The target is a PRD domain-containing protein from Staphylococcus.

Target sequence: MDYTRLIIISTLPKDEIGFIAMHIVNASLDENIANIYEITKIIKSMLDIVRYHFNLAINEDELNYSRFMTHLKFFSQRLISHQSLNEVTDESLLEALKQKHAKSDACVDKIADFLLKHYHHQLSNDERVYLILHIARLLK

Starting nanobody, numbered sequentially along its chain: QVQLVESGGGLVQPGRSLRLSCAASGYDEDFFHFAWYRQAPGKQRELVASISFLGSTKYADSVKGRFTISRDNGKNTVYLQMNSLKPEDTAVYYCNVEGQLYWGQGTQVTVSS

Modelled complex:
Amino acid sequence: MDYTRLIIISTLPKDEIGFIAMHIVNASLDENIANIYEITKIIKSMLDIVRYHFNLAINEDELNYSRFMTHLKFFSQRLISHQSLNEVTDESLLEALKQKHAKSDACVDKIADFLLKHYHHQLSNDERVYLILHIARLLK
Amino acid sequence: QVQLVESGGGLVQPGRSLRLSCAASGYDEDFFHFAWYRQAPGKQRELVASISFLGSTKYADSVKGRFTISRDNGKNTVYLQMNSLKPEDTAVYYCNVEGQLYWGQGTQVTVSS
């Protein structure tokens, strides 16, 4: 653990933003402090969209919360690094998943609007599939 | 932390086959998007094949019909079956997850001319 990592951990707020930032620091990293805070803000925003959409009370200690945050971290890292998945999901597969997971897809529409408006990022088919499935897993 | 370990590389004659494996660890997750890339000496790293969690695949034109990517979601493992190998396939092959975020150390594949 490098010295920068120790400083970041010691200065984190105790609230959910602090918990998310600590999860990012512990899971990696060569990320600089500014990127950690930007990733944290993106994760928090997407998580709030999900909570509000489903009226959820999510326990930070639950495995499903930790798994969901890990995938939001991967997503947010790709977004700020301008990296993308190699697109493999065709439109017919995406449409089938949207129908099977209509409630999750409706939430992903709100996430898509947020990302487009605030980050000028348009979700790809693969990104939408991943968000739909991870939200569906969270709801179980 | 995510770790990737490639195996299965080696020296083979043209026309023969190899099977590469990549085991991912560090998270209790089965929703990884996997890819294989390769880099020949003096060339840029290029996509060879990718596979989504649901099994959808994409291939570079140079390997279509010869290479097959597959995955075992229960083991977080991706495979690359390489048939009809050519000298042009000689490269270091890298496993990748989550759209270039995490990379393995690479495994050398050499096809003798």

Every structure and outcome we discuss is a computational prediction, and none comes from an experiment.

## Round 1: G99->S

We begin in the binder's CDR3 with G99->S. The glycine only grazes target R78, Q83, S84 and L85.

The predicted affinity conferred by this replacement trails far behind that of the starting design. No reliable binding pose emerges. Perhaps the loop, as it sits here, needs glycine's small size or flexibility.

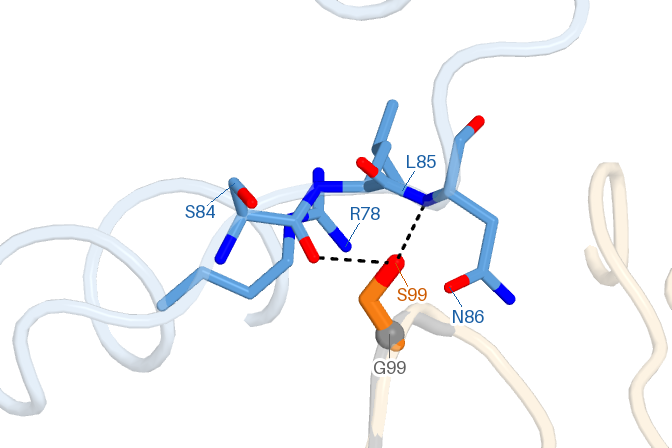
G99->S near target R78, S84, L85 and N86, with the old side chain gray, the new one orange and target residues blue. Dashes in these pictures mark polar contacts in a single prediction; only those that persist from model to model count as bonds in the text.

## Round 2: G99->F

Next, G99->F puts an aromatic ring at that same lightly touching position.

With this change, the complex is expected to form far less readily, so the starting design remains the current lead. Again there is no convincing pose, which fits a loop with little room in this setting.

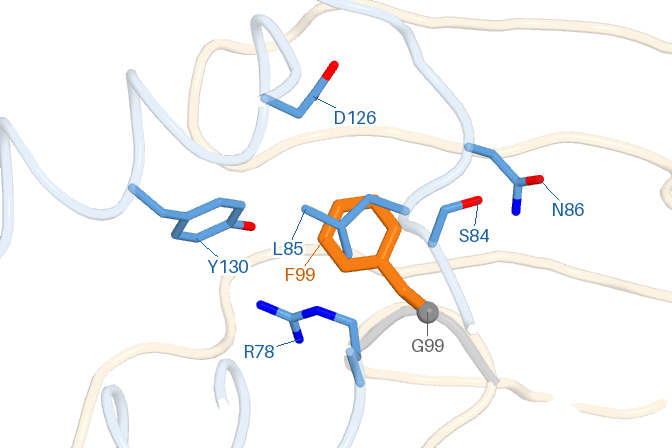
G99->F laid onto the earlier pose, near target R78, S84, L85, N86, D126 and Y130.

## Round 3: H33->Q/Y102->N

Now take H33->Q/Y102->N. In CDR1, H33 rests against target L85 and N86 and hydrogen-bonds to the N86 backbone. In CDR3, Y102 leans on target F74.

Introducing the pair raises predicted affinity, and it becomes the current lead. Q33 keeps histidine's contacts and adds a hydrogen bond to the target's N86 side chain, while N102 has no lasting contact. The pose shifts: binder Y27 gains target H71 and binder F32 gains target L85, as binder F31 and F53 lose their packing. We cannot credit either replacement alone.

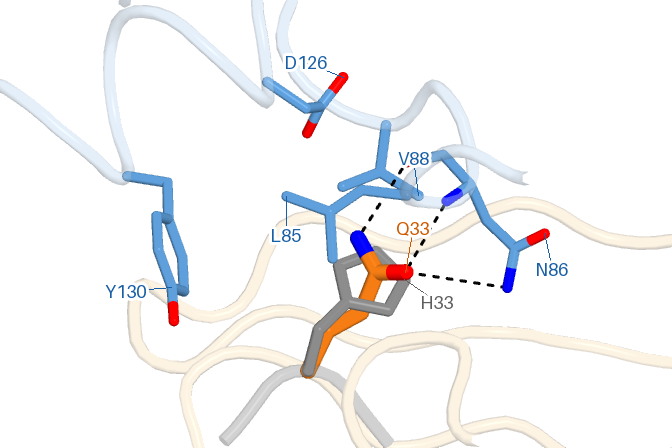
H33->Q with target L85, N86, V88, D126 and Y130.

## Round 4: G99->S

G99->S returns on this new background, where the glycine just brushes target R78 and Q83.

With serine in place, the binder is predicted to outperform the current lead, and we carry it forward. S99 hydrogen-bonds to the backbone of target S84, and binder S50 takes over from Q33 in bonding to the target's N86 side chain. The shifted pose probably accommodates a serine that the original could not, so a replacement's value depends on its surroundings.

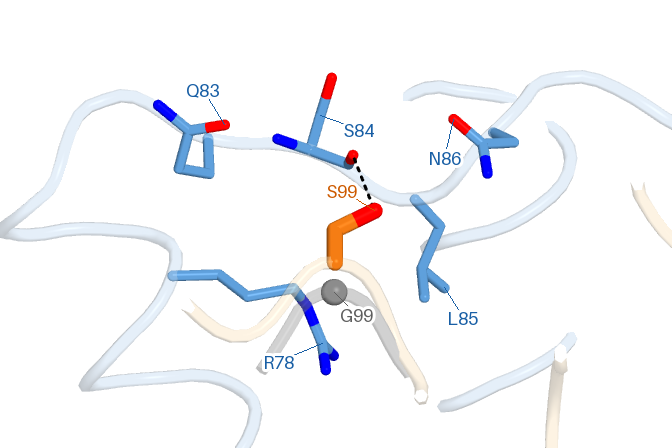
G99->S with target R78, Q83, S84, L85 and N86.

## Round 5: Y27->F/Q100->P

Consider Y27->F/Q100->P. Y27 in CDR1 lies against target T70, H71 and F74 and hydrogen-bonds to H71. Q100 in CDR3 also touches F74.

The computed affinity of this pair trails that of the current lead. Both new residues still touch target F74, but F27 loses the H71 bond and the T70 contact. Binder E98 gives up its backbone bond to target R78 and gains bonds to target N86. The missing hydroxyl or proline's rigidity could be responsible.

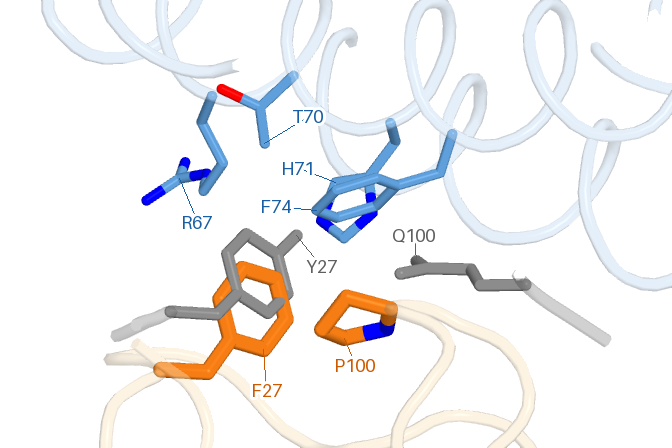
Y27->F/Q100->P with target R67, T70, H71 and F74.

## Round 6: L101->N

L101->N replaces a CDR3 leucine that sits against target S81 and Q83.

The complex is expected to form about as readily, and we keep leucine. N101 makes no persistent contact, while binder L54 picks up target L93 and binder Q100 bonds to the backbone of target F74. Either leucine contributes little, or these gains compensate.

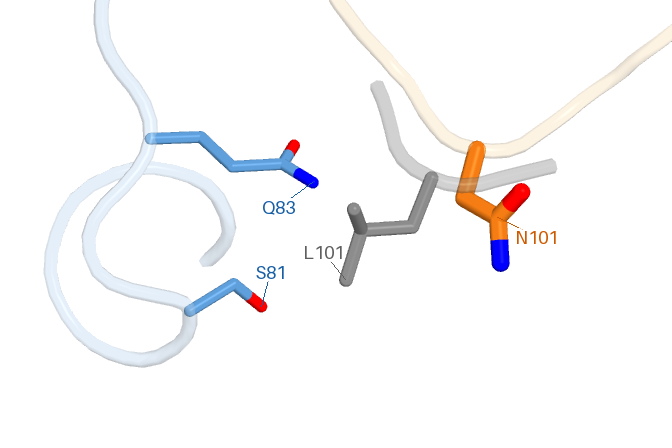
L101->N with target S81 and Q83.

## Round 7: E98->D

E98->D shortens an acidic side chain in CDR3. The glutamate holds target R78 through a salt bridge and a backbone hydrogen bond, and touches target L85.

Introducing aspartate sharply lowers predicted affinity. The backbone bond and L85 contact survive, but the salt bridge goes. Despite some gains elsewhere, binder Y27 loses its bond to target H71, and binder E29 its bridge to target R67. Aspartate apparently has the charge but lacks the reach.

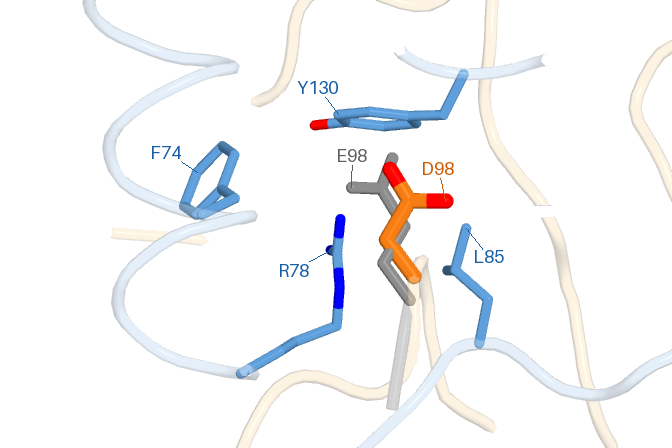
E98->D with target F74, R78, L85 and Y130.

## Round 8: E29->L/F32->K

Over in CDR1, we have E29->L/F32->K. E29 forms salt bridges with target R67 and R137 and hydrogen-bonds to target H71. F32 nestles against target L85, V129 and Y130.

With both in place, the binder is predicted to underperform the current lead badly, and no dependable pose appears. Removing an acid beside arginines and putting a charge into a hydrophobic patch are both plausible costs, which we cannot separate.

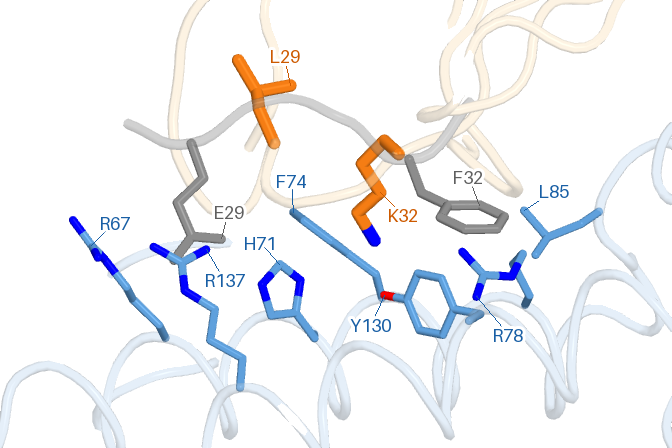
E29->L/F32->K laid onto the earlier pose, near target R67, H71, F74, R78, L85, Y130 and R137.

## Round 9: Y27->D/Q33->R

Staying in CDR1, Y27->D/Q33->R changes the tyrosine on target T70, H71 and F74, and the glutamine on target L85 and N86.

The modelled affinity falls short of the current lead's. The binder docks differently, with D27 merely skimming target R137, and R33 skimming target L85 and D126. Losing either the aromatic packing or the bond to the N86 backbone might explain the move.

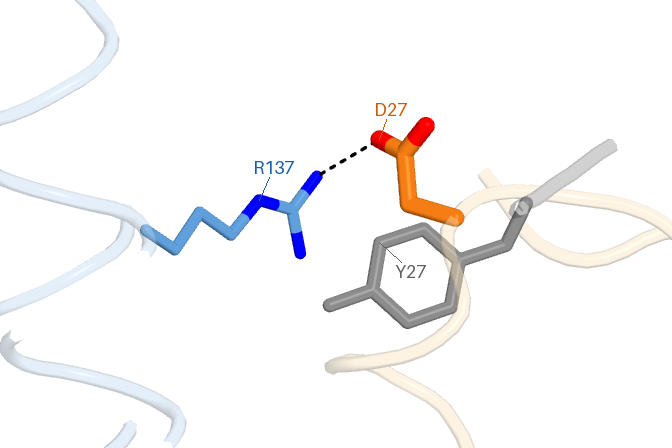
Y27->D near target R137, with the old binder laid onto the new pose.

## Round 10: S50->Y

In CDR2, S50->Y enlarges a serine that touches and hydrogen-bonds to target N86.

If the binder takes this replacement, the complex is predicted to form much less readily. There is no trustworthy pose to inspect, but a tyrosine ring is probably too bulky for the space beside that asparagine.

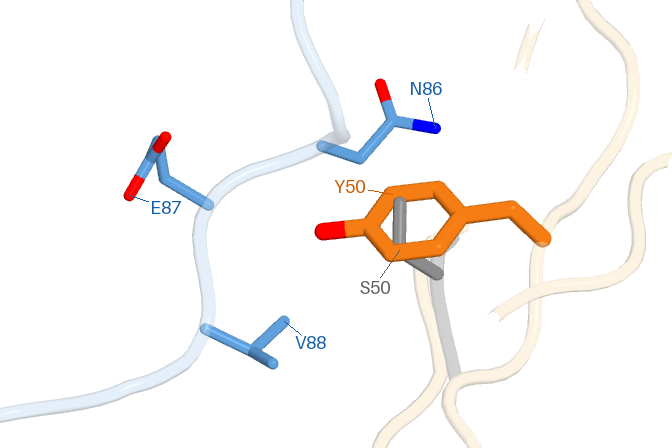
S50->Y with target N86, E87 and V88.

## Round 11: S99->E

S99->E exchanges the CDR3 serine that bonds to the backbone of target S84.

Introducing glutamate keeps predicted affinity roughly level, and serine stays. E99 finds no stable partner, and the binder adopts another pose. The contacts do not explain the tie.

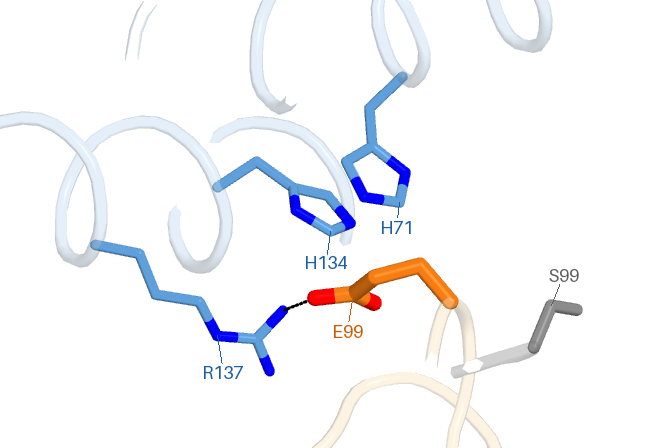
S99->E with target H71, H134 and R137, the old binder laid onto the new pose.

## Round 12: E98->F/L101->K

Also in CDR3, E98->F/L101->K alters the glutamate engaging target R78 and L85, and the leucine against target S81 and Q83.

With this pair in place, the binder is expected to fall far below the current lead. It settles into no credible pose. Losing the R78 salt bridge would fit round 7, though the added lysine may also contribute.

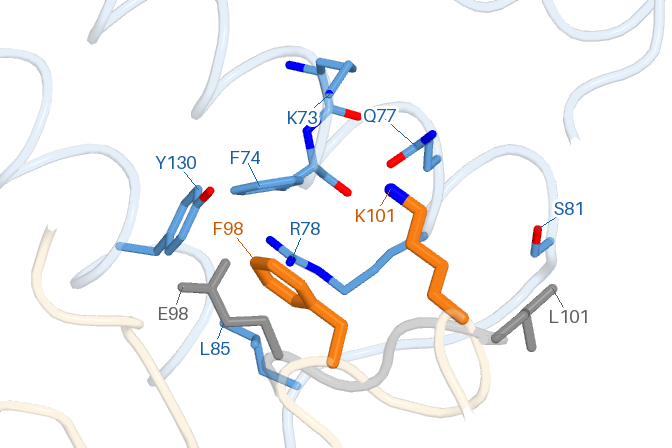
E98->F/L101->K laid onto the earlier pose, near target K73, F74, Q77, R78, S81, L85 and Y130.

## Round 13: F32->Y

F32->Y adds a hydroxyl to the CDR1 ring lying against target L85, V129 and Y130.

The predicted affinity conferred by tyrosine exceeds that of the current lead, so we adopt it. Y32 retains that packing, extends it to target D126 and L133, and hydrogen-bonds to target T89 and D126. This patch seems to suit a ring whose polar tip can reach partners at its edge.

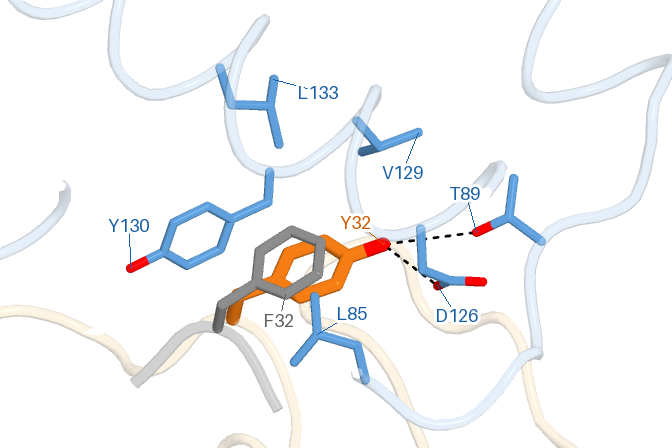
F32->Y with target L85, T89, D126, V129, Y130 and L133.

## Round 14: E98->D

With binder Y32 present, we revisit E98->D. The glutamate still engages target R78 and L85.

The complex is predicted to form less readily. D98 keeps the backbone bond to target R78 and touches target Y130 in place of L85. The salt bridge disappears again, as does binder Y27's bond to target H71, reinforcing the inference that length matters.

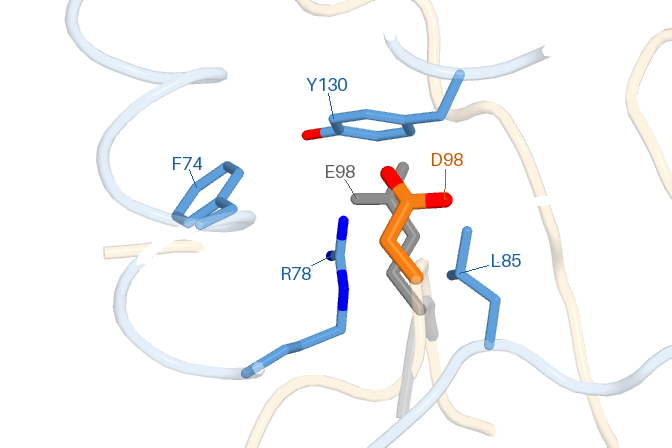
E98->D with target F74, R78, L85 and Y130.

## Round 15: E98->D/N102->Y

E98->D/N102->Y shortens that same partner of target R78 and restores tyrosine where the binder's asparagine has no regular contact.

Introducing both greatly lowers predicted affinity and leaves no well-defined pose. Aspartate alone costs less, which suggests that tyrosine at binder position 102 is unfavorable, at least alongside D98.

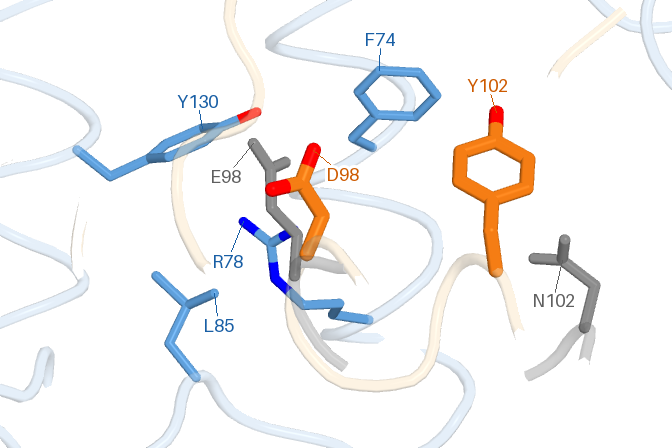
E98->D/N102->Y laid onto the earlier pose, near target F74, R78, L85 and Y130.

## What the predictions favor

The best design comes from round 13 and carries F32->Y/H33->Q/G99->S/Y102->N. It is predicted to bind far better than the starting nanobody, with moderate confidence in its modelled interface.

Final sequence: QVQLVESGGGLVQPGRSLRLSCAASGYDEDFYQFAWYRQAPGKQRELVASISFLGSTKYADSVKGRFTISRDNGKNTVYLQMNSLKPEDTAVYYCNVESQLNWGQGTQVTVSS

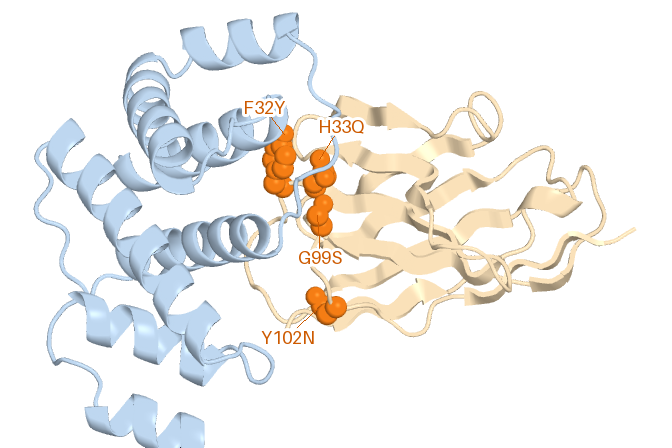
The final complex, with the target pale blue, the binder pale orange and side chains that differ from the start as orange spheres.

So what does this target want? In CDR1, the predictions favor tyrosine at 32, combining hydrophobic packing with hydrogen bonds to target T89 and D126. The best model also places binder Y27 against target H71 and F74, binder D28 and E29 against target R67, and E29 against target R137, though none of these is tested alone.

Along the target's S84 to N86 loop, the favored binder residues are modest in size and polar: Q33, S50 and, once Q33 and N102 are present, S99. In CDR3, the clearest preference is glutamate at 98, long enough to bridge to target R78, while position 101 appears more forgiving.

The predictions argue against shortening binder E98, adding bulk at 50, or restoring Y102 alongside D98. More tentatively, since these changes come in pairs, they discourage removing the acid at 29 or putting charges at 27, 32 and 33.